Side-chain swaps in a minibinder against an actinomycete F420-dependent enzyme

A proline, the last of three in a row, lay in a surface loop of the target, a PPOX class probable F420-dependent enzyme from Actinomycetes. Several arginines and a lysine shared the site. All structures and binding effects were computed rather than measured.

Target sequence: MSAPPSRVEAFLSGPQPATLTTLRPDGSPHVVPVRFTWDGPAGRARVLTRAPSRKARNLTFRQGGRAALCQAEGFRWVTLEGVATVSADPERVAEAARRYTERYGSPPPDPLDRVVIEIAVDRVMNLNL

Starting binder, a 63-residue miniprotein and the first working design: MSKKIIEIFFYDEDEYVVQLYEKKENGEVKTLLQLSFESYEDALKVFNILVKKFPDAEVKKLA

Folding the sequences together gives this model.
Amino acid sequence: MSAPPSRVEAFLSGPQPATLTTLRPDGSPHVVPVRFTWDGPAGRARVLTRAPSRKARNLTFRQGGRAALCQAEGFRWVTLEGVATVSADPERVAEAARRYTERYGSPPPDPLDRVVIEIAVDRVMNLNL
Amino acid sequence: MSKKIIEIFFYDEDEYVVQLYEKKENGEVKTLLQLSFESYEDALKVFNILVKKFPDAEVKKLA
Repeated sequence: MSAPPSRVEAFLSGPQPATLTTLRPDGSPHVVPVRFTWDGPAGRARVLTRAPSRKARNLTFRQGGRAALCQAEGFRWVTLEGVATVSADPERVAEAARRYTERYGSPPPDPLDRVVIEIAVDRVMNLNL
Repeated sequence: MSKKIIEIFFYDEDEYVVQLYEKKENGEVKTLLQLSFESYEDALKVFNILVKKFPDAEVKKLA
């Protein structure tokens, strides 16, 4: 995937949270606020969570589950969509924690069951940036 | 020189987090206290105690 325009990259670099949408096994939407990070060169978004959380389980019950992140500030917004995986790998979790701290200026929670949702973004939508 | 920050935020379903951390001039972040609560009301009580105990700390309320 090619990199998004620079205005999109700038918007996503700010410390705003987003909503994460995943689908429950019955197809109904699960939407919650999350903090996330955007890795433009890799085309990847990351969300730290706990392994038993609804959002993580929504992405592990079936391979190839999709997720969407929407960061909105009034009428300015970006939506990132793609195929998501969940990983407990210590190096992937540590990278997500470092990026989280850089973006938000605060350390992420460090629970024993911490995992990272990695979204391979294949669709970007935006307006008013 | 370092700066203390007190933060309250939603982390996960039924989990509200209160953090006290220290940010150094070189960008290093050291967690001094991190507590999780199922209720916002309990988290807010602890958050308010920390704000009173550390009057010079920066206060953040985030999503």

1. The binder took Phe9Ile in strand 1, plus Glu15Val and Val17Leu in strand 2. Phe9 had rested against target Arg35 and Pro109, Glu15 had paired with Arg50, and Val17 had touched Pro109. Applied to the working design, the swaps were predicted to disfavor binding. No reliable placement emerged, perhaps partly because valine could not form a salt bridge.

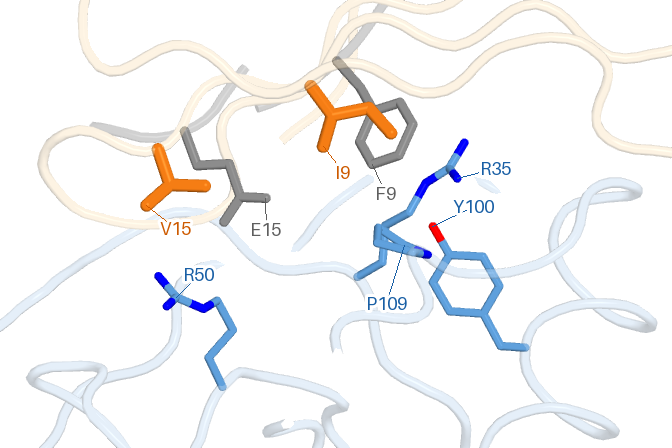
Phe9Ile and Glu15Val near target Arg35, Arg50 and Pro109, with old side chains gray, new ones orange and target residues blue. Dashes in these pictures mark polar contacts in a single prediction; some don't hold up in repeat predictions, and the text doesn't count them.

2. Glu7Lys and Glu13Lys reversed two charges. Glu7 had paired with target Arg35 and hydrogen-bonded to Ser106, while Glu13, in a loop, had bonded to His30 and touched Arg54. In the calculations, binding appeared compromised. The binding geometry was uncertain, but repulsion between lysines and arginines was a plausible cause.

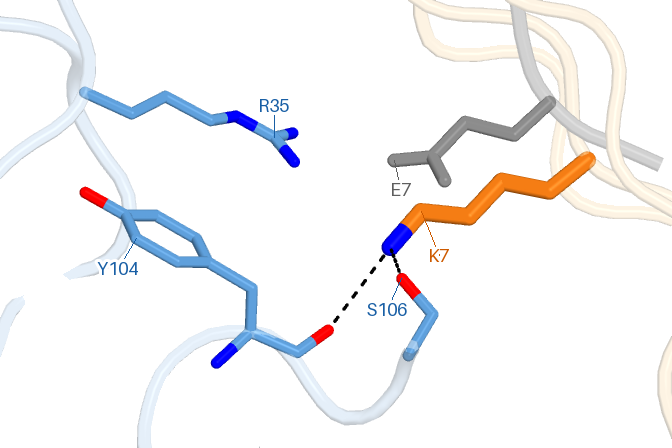
Glu7Lys near target Arg35 and Ser106.

3. Tyr11Arg, Glu13Arg and Glu15Leu replaced a strand 1 ring lying against target Leu48 and Pro109, and the acids facing Arg54 and Arg50. The takeaway was that predicted binding deteriorated. No dependable arrangement was found; added positive charge probably suited this basic surface poorly.

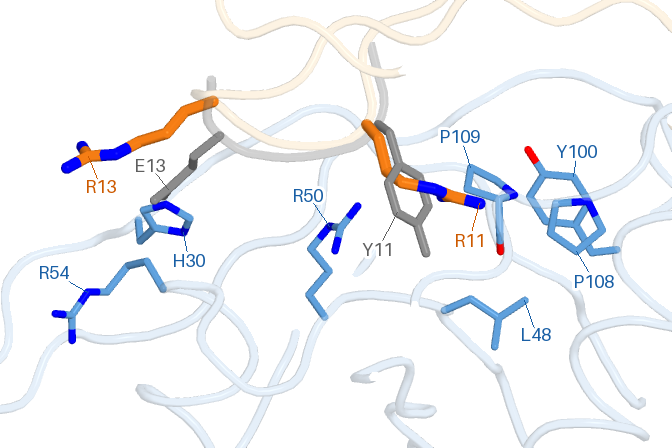
Glu13Arg and Tyr11Arg, overlaid on the earlier design's pose, near target His30, Leu48, Arg54 and Pro109.

4. Glu13Tyr altered the contact with target His30 and Arg54, and Gln19Met replaced a strand 2 amide bonded to the backbone of target Pro107. The pair disfavored modelled binding. The binder's position was unresolved, though methionine's side chain could not have donated that hydrogen bond.

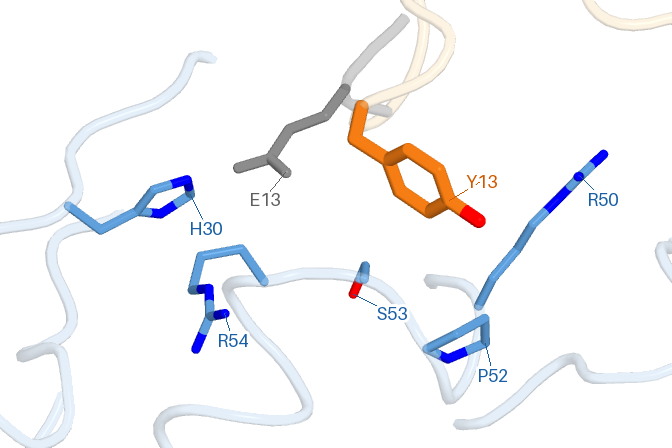
Glu13Tyr near target His30 and Arg54.

5. Tyr11Ile shrank the side chain on target Leu48 and Pro109, and Glu13Asn neutralized the one beside His30 and Arg54. By the predictions, binding suffered. With no trustworthy complex to inspect, lost ring surface and lost charge both remained possible causes.

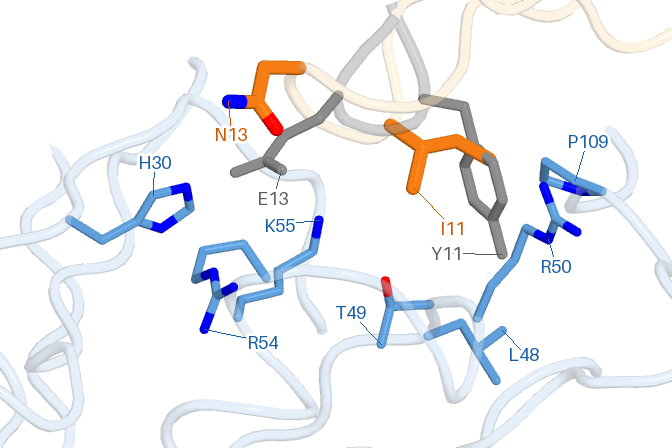
Tyr11Ile and Glu13Asn near target His30, Leu48, Arg54 and Pro109.

6. Gln34Tyr changed a strand 3 residue that touched target Pro109 and bonded to the Asp110 backbone; Ala63Met enlarged the final residue, beside target Pro17. Computed binding deteriorated. No convincing fit resulted, possibly because the bulkier side chains were hard to accommodate.

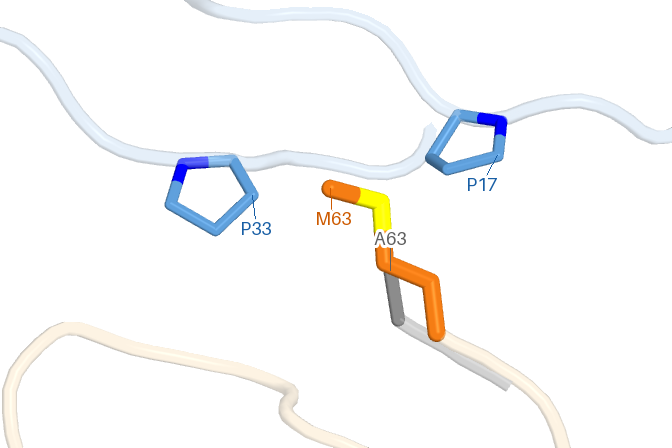
Ala63Met near target Pro17 and Pro33.

7. Glu7Asp, Phe9Ser and Glu13Ser shortened side chains that had reached target Arg35 and Ser106, Arg35 and Pro109, and His30 and Arg54, respectively. Together they were expected to disfavor binding. Placement was again doubtful; the shorter groups may have fallen short of their partners.

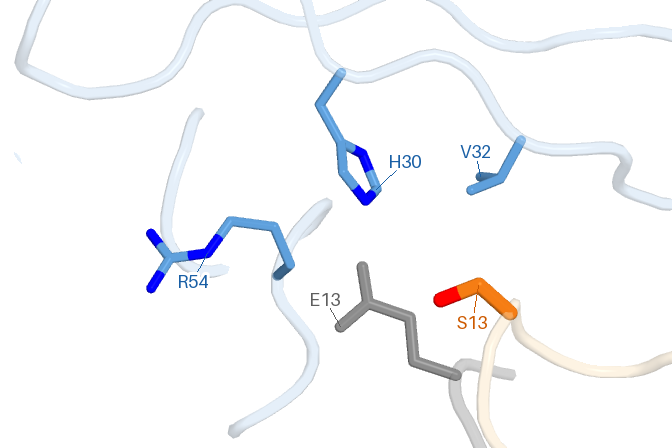
Glu13Ser near target His30 and Arg54.

8. Phe9Ala removed the ring against target Arg35 and Pro109, while Asp12Arg replaced a strand 1 acid bonded to Thr49 and paired with Lys55. Binding appeared weaker in the model. No credible complex formed, and arginine facing lysine was a likely liability.

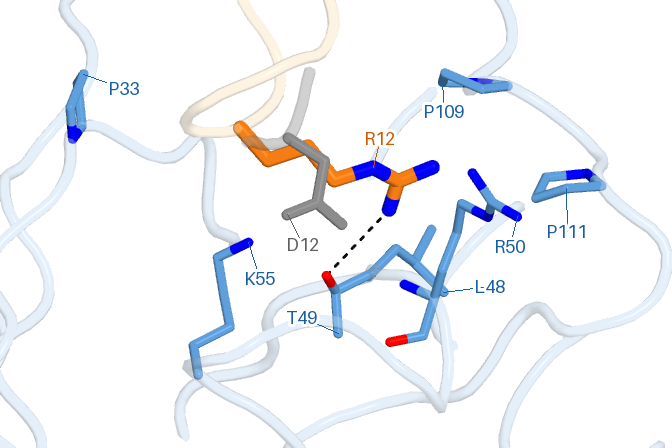
Asp12Arg near target Thr49, Arg50 and Lys55.

9. Tyr11Trp and Val17Phe enlarged two residues on target Pro109, the first also touching Leu48. Ser39Lys changed a loop residue with no lasting contact. Predicted binding improved greatly, and this variant became the working design. Trp11 bonded to the target's Leu48 backbone and spread across Leu48, Thr49, Arg50, Pro109 and Pro111. Phe17 stayed on Pro109, and Lys39 remained free. Binder Phe9 and Leu62 loosened from Arg35, and Ala63 left Pro17. Broad rings stack well against proline, which probably helped, although no swap was tested alone.

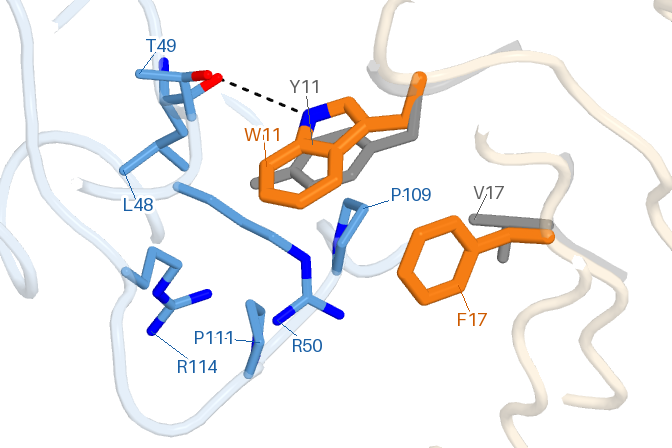
Tyr11Trp and Val17Phe near target Leu48, Arg50, Pro109 and Pro111.

10. Tyr21Phe and Lys23Arg, in strand 2, accompanied Gln34Arg. Tyr21 had lain on target Ser106 and Pro107, Lys23 had grazed Gly105, and Gln34 had touched Pro109 and bonded to the Pro108 and Asp110 backbones. The combination was predicted to disfavor binding. Phe21 kept its packing and Arg23 bonded to the target's Gly105 backbone, but Arg34 only skimmed the loop. Binder Trp11 and Gln19 also lost backbone bonds, so a looser hold on the target's main chain may explain the result.

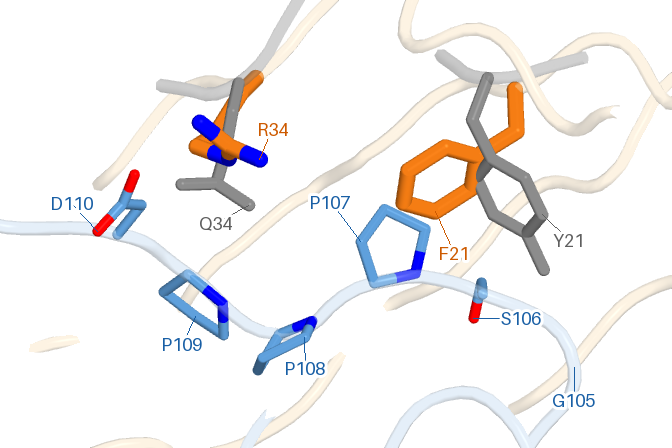
Gln34Arg and Tyr21Phe along the target loop from Gly105 to Asp110.

11. Phe10Asn, Asp12Asn and Val29Pro replaced a strand 1 ring on target Pro33, the partner of Lys55, and a strand 3 contact with Thr101 and Pro107. The calculated effect appeared neutral, and the working design stayed. Asn10 had no persistent partner, Asn12 hydrogen-bonded to target Thr49 and Lys55, and Pro29 kept valine's contacts. Hydrogen bonds may have compensated for the salt bridge.

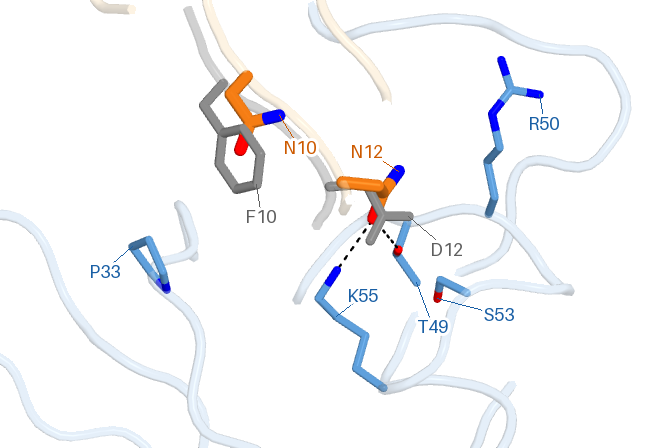
Asp12Asn and Phe10Asn near target Pro33, Thr49 and Lys55.

12. Phe9Tyr, Glu13Ser and Glu15Asp altered contacts with target Pro109, Arg54 and Arg50, respectively. The upshot was poorer predicted binding. Asp15 kept its salt bridge, but Tyr9 only brushed the target and Ser13 disengaged. Binder Glu7 also lost Arg35, and Trp11 its bond to Leu48. The preserved bridge suggested that positions 9 and 13 were likelier causes.

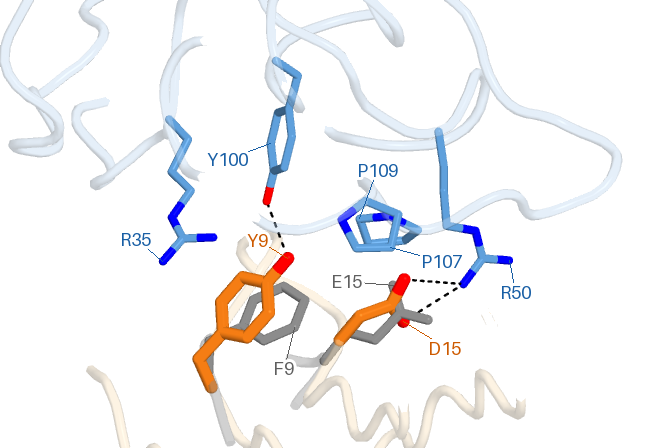
Phe9Tyr and Glu15Asp near target Arg35, Arg50 and Pro109.

13. Tyr21Phe removed a hydroxyl beside target Ser106 and Pro107, and Leu62Asp changed a loop residue that scarcely reached Arg35. The pair favored modelled binding and was carried forward. Phe21 packed as before, while Asp62 formed a salt bridge with target Arg35, the most plausible source of the gain. Binder Asp12 and Glu13 added contacts, though Phe10 left Pro33 and Trp11 lost its Leu48 hydrogen bond.

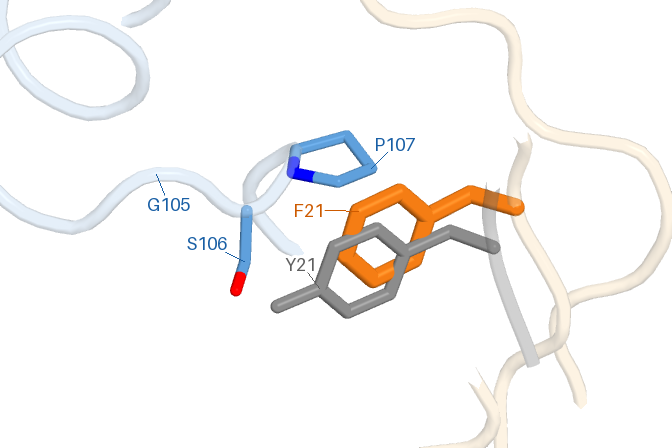
Tyr21Phe near target Gly105, Ser106 and Pro107.

14. Phe10Tyr, Val29Leu and Gln34Glu came together. Phe10 had lacked a stable partner, Val29 had touched target Thr101 and Pro107, and Gln34 had held Pro108 through Asp110. In the calculations, binding appeared severely compromised. Tyr10 reached target Pro33, Leu29 lay on Ser106 and Pro107, and Glu34 lost the Pro108 bond. Binder Trp11 slipped off Arg50 and Pro111, a possible cause.

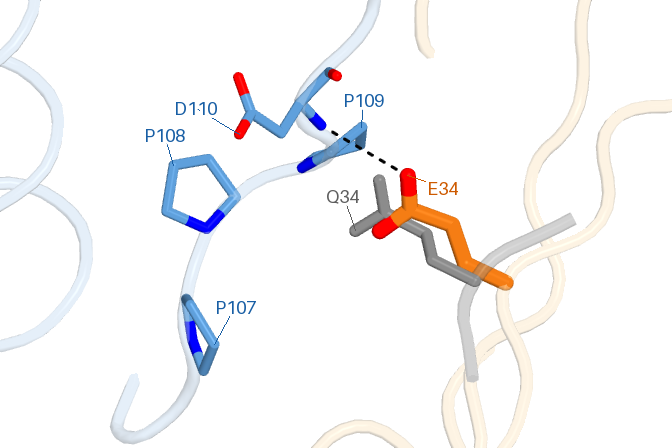
Gln34Glu near target Pro108, Pro109 and Asp110.

15. Phe10Tyr and Val29Leu again replaced the unengaged ring and the valine on target Thr101 and Pro107, this time with Gln34 retained. Predicted binding deteriorated sharply, so Gln34Glu was not needed for such a drop. Tyr10 met target Pro33 and Leu29 touched only Ser106, while binder Asp12 and Glu13 shed contacts. These changes did not clearly explain so large a loss.

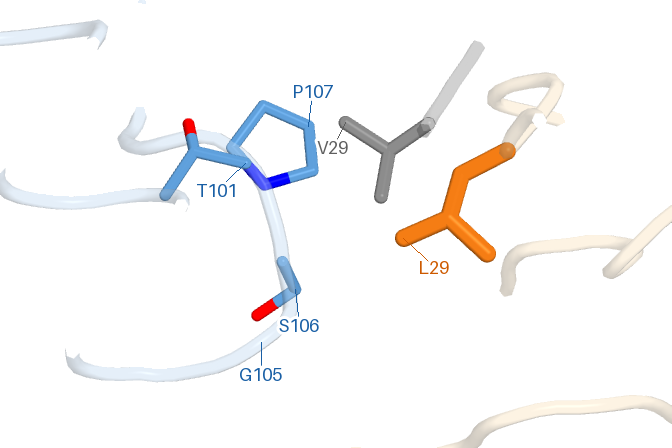
Val29Leu near target Thr101, Ser106 and Pro107.

16. Phe9Leu replaced the ring on target Pro109, joined by Val29Leu at the Thr101 and Pro107 contact and Gln34Glu beside Pro108 through Asp110. Applied to the working design, they were predicted to favor binding and were kept. Leu9 touched both target Arg35 and Pro109, Leu29 covered Ser106 and Pro107, and Glu34 retained Pro109 and the Asp110 bond. Binder Phe10 settled on Val32 and Pro33, although Asp12 lost Thr49. Leucine may have fitted position 9 better. The result also cast suspicion on Phe10Tyr in variants 14 and 15, without isolating it.

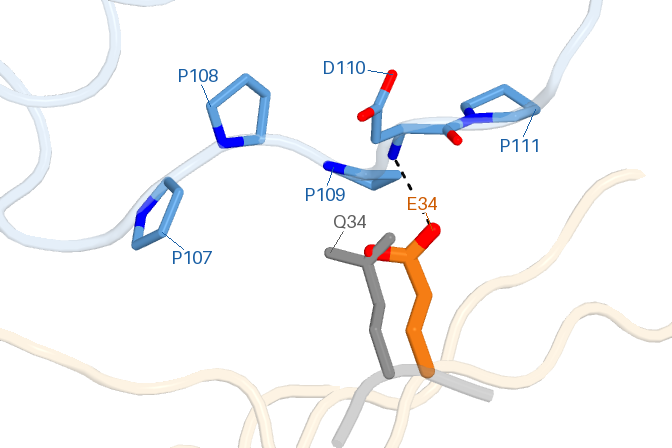
Gln34Glu near target Pro109, Asp110 and Pro111.

Variant 16 was the best overall, with far better predicted binding than the start and a confidently modelled interface. It carried Phe9Leu, Tyr11Trp, Val17Phe, Tyr21Phe, Val29Leu, Gln34Glu, Ser39Lys and Leu62Asp.

Final sequence: MSKKIIEILFWDEDEYFVQLFEKKENGELKTLLELSFEKYEDALKVFNILVKKFPDAEVKKDA

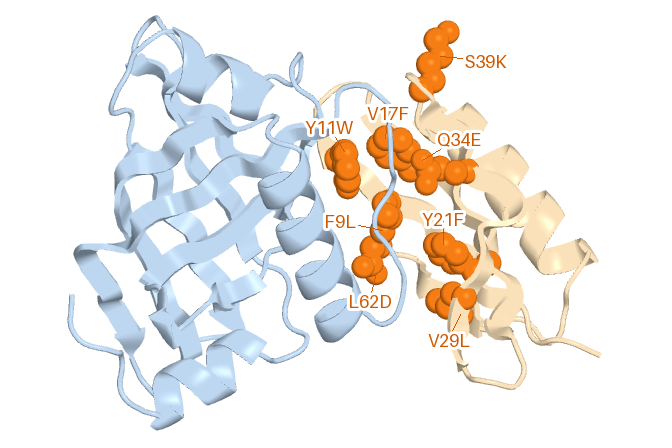
The final complex, with the target pale blue, the binder pale orange and side chains changed from the start as orange spheres.

The predictions favored nonpolar cover for the target's proline-rich loop: large aromatics at binder positions 11 and 17 over Pro109 and Pro111, leucine at 9, and Phe21 and Leu29 against Pro107. Binder Gln19 and Glu34 added hydrogen bonds to that loop's backbone.

Around this core, they favored binder acids facing the target's basic residues: Glu7 and Asp62 for Arg35, Asp12 for Lys55, Glu13 for Arg24, and Glu15 for Arg50. Asparagine appeared tolerable at 12. Since swaps always came in groups, the cautions were tentative, but the predictions argued against positive charge at binder positions 7, 11, 12, 13 and 34, tyrosine at 9 or 10, tiny side chains at 9, and replacing Glu13.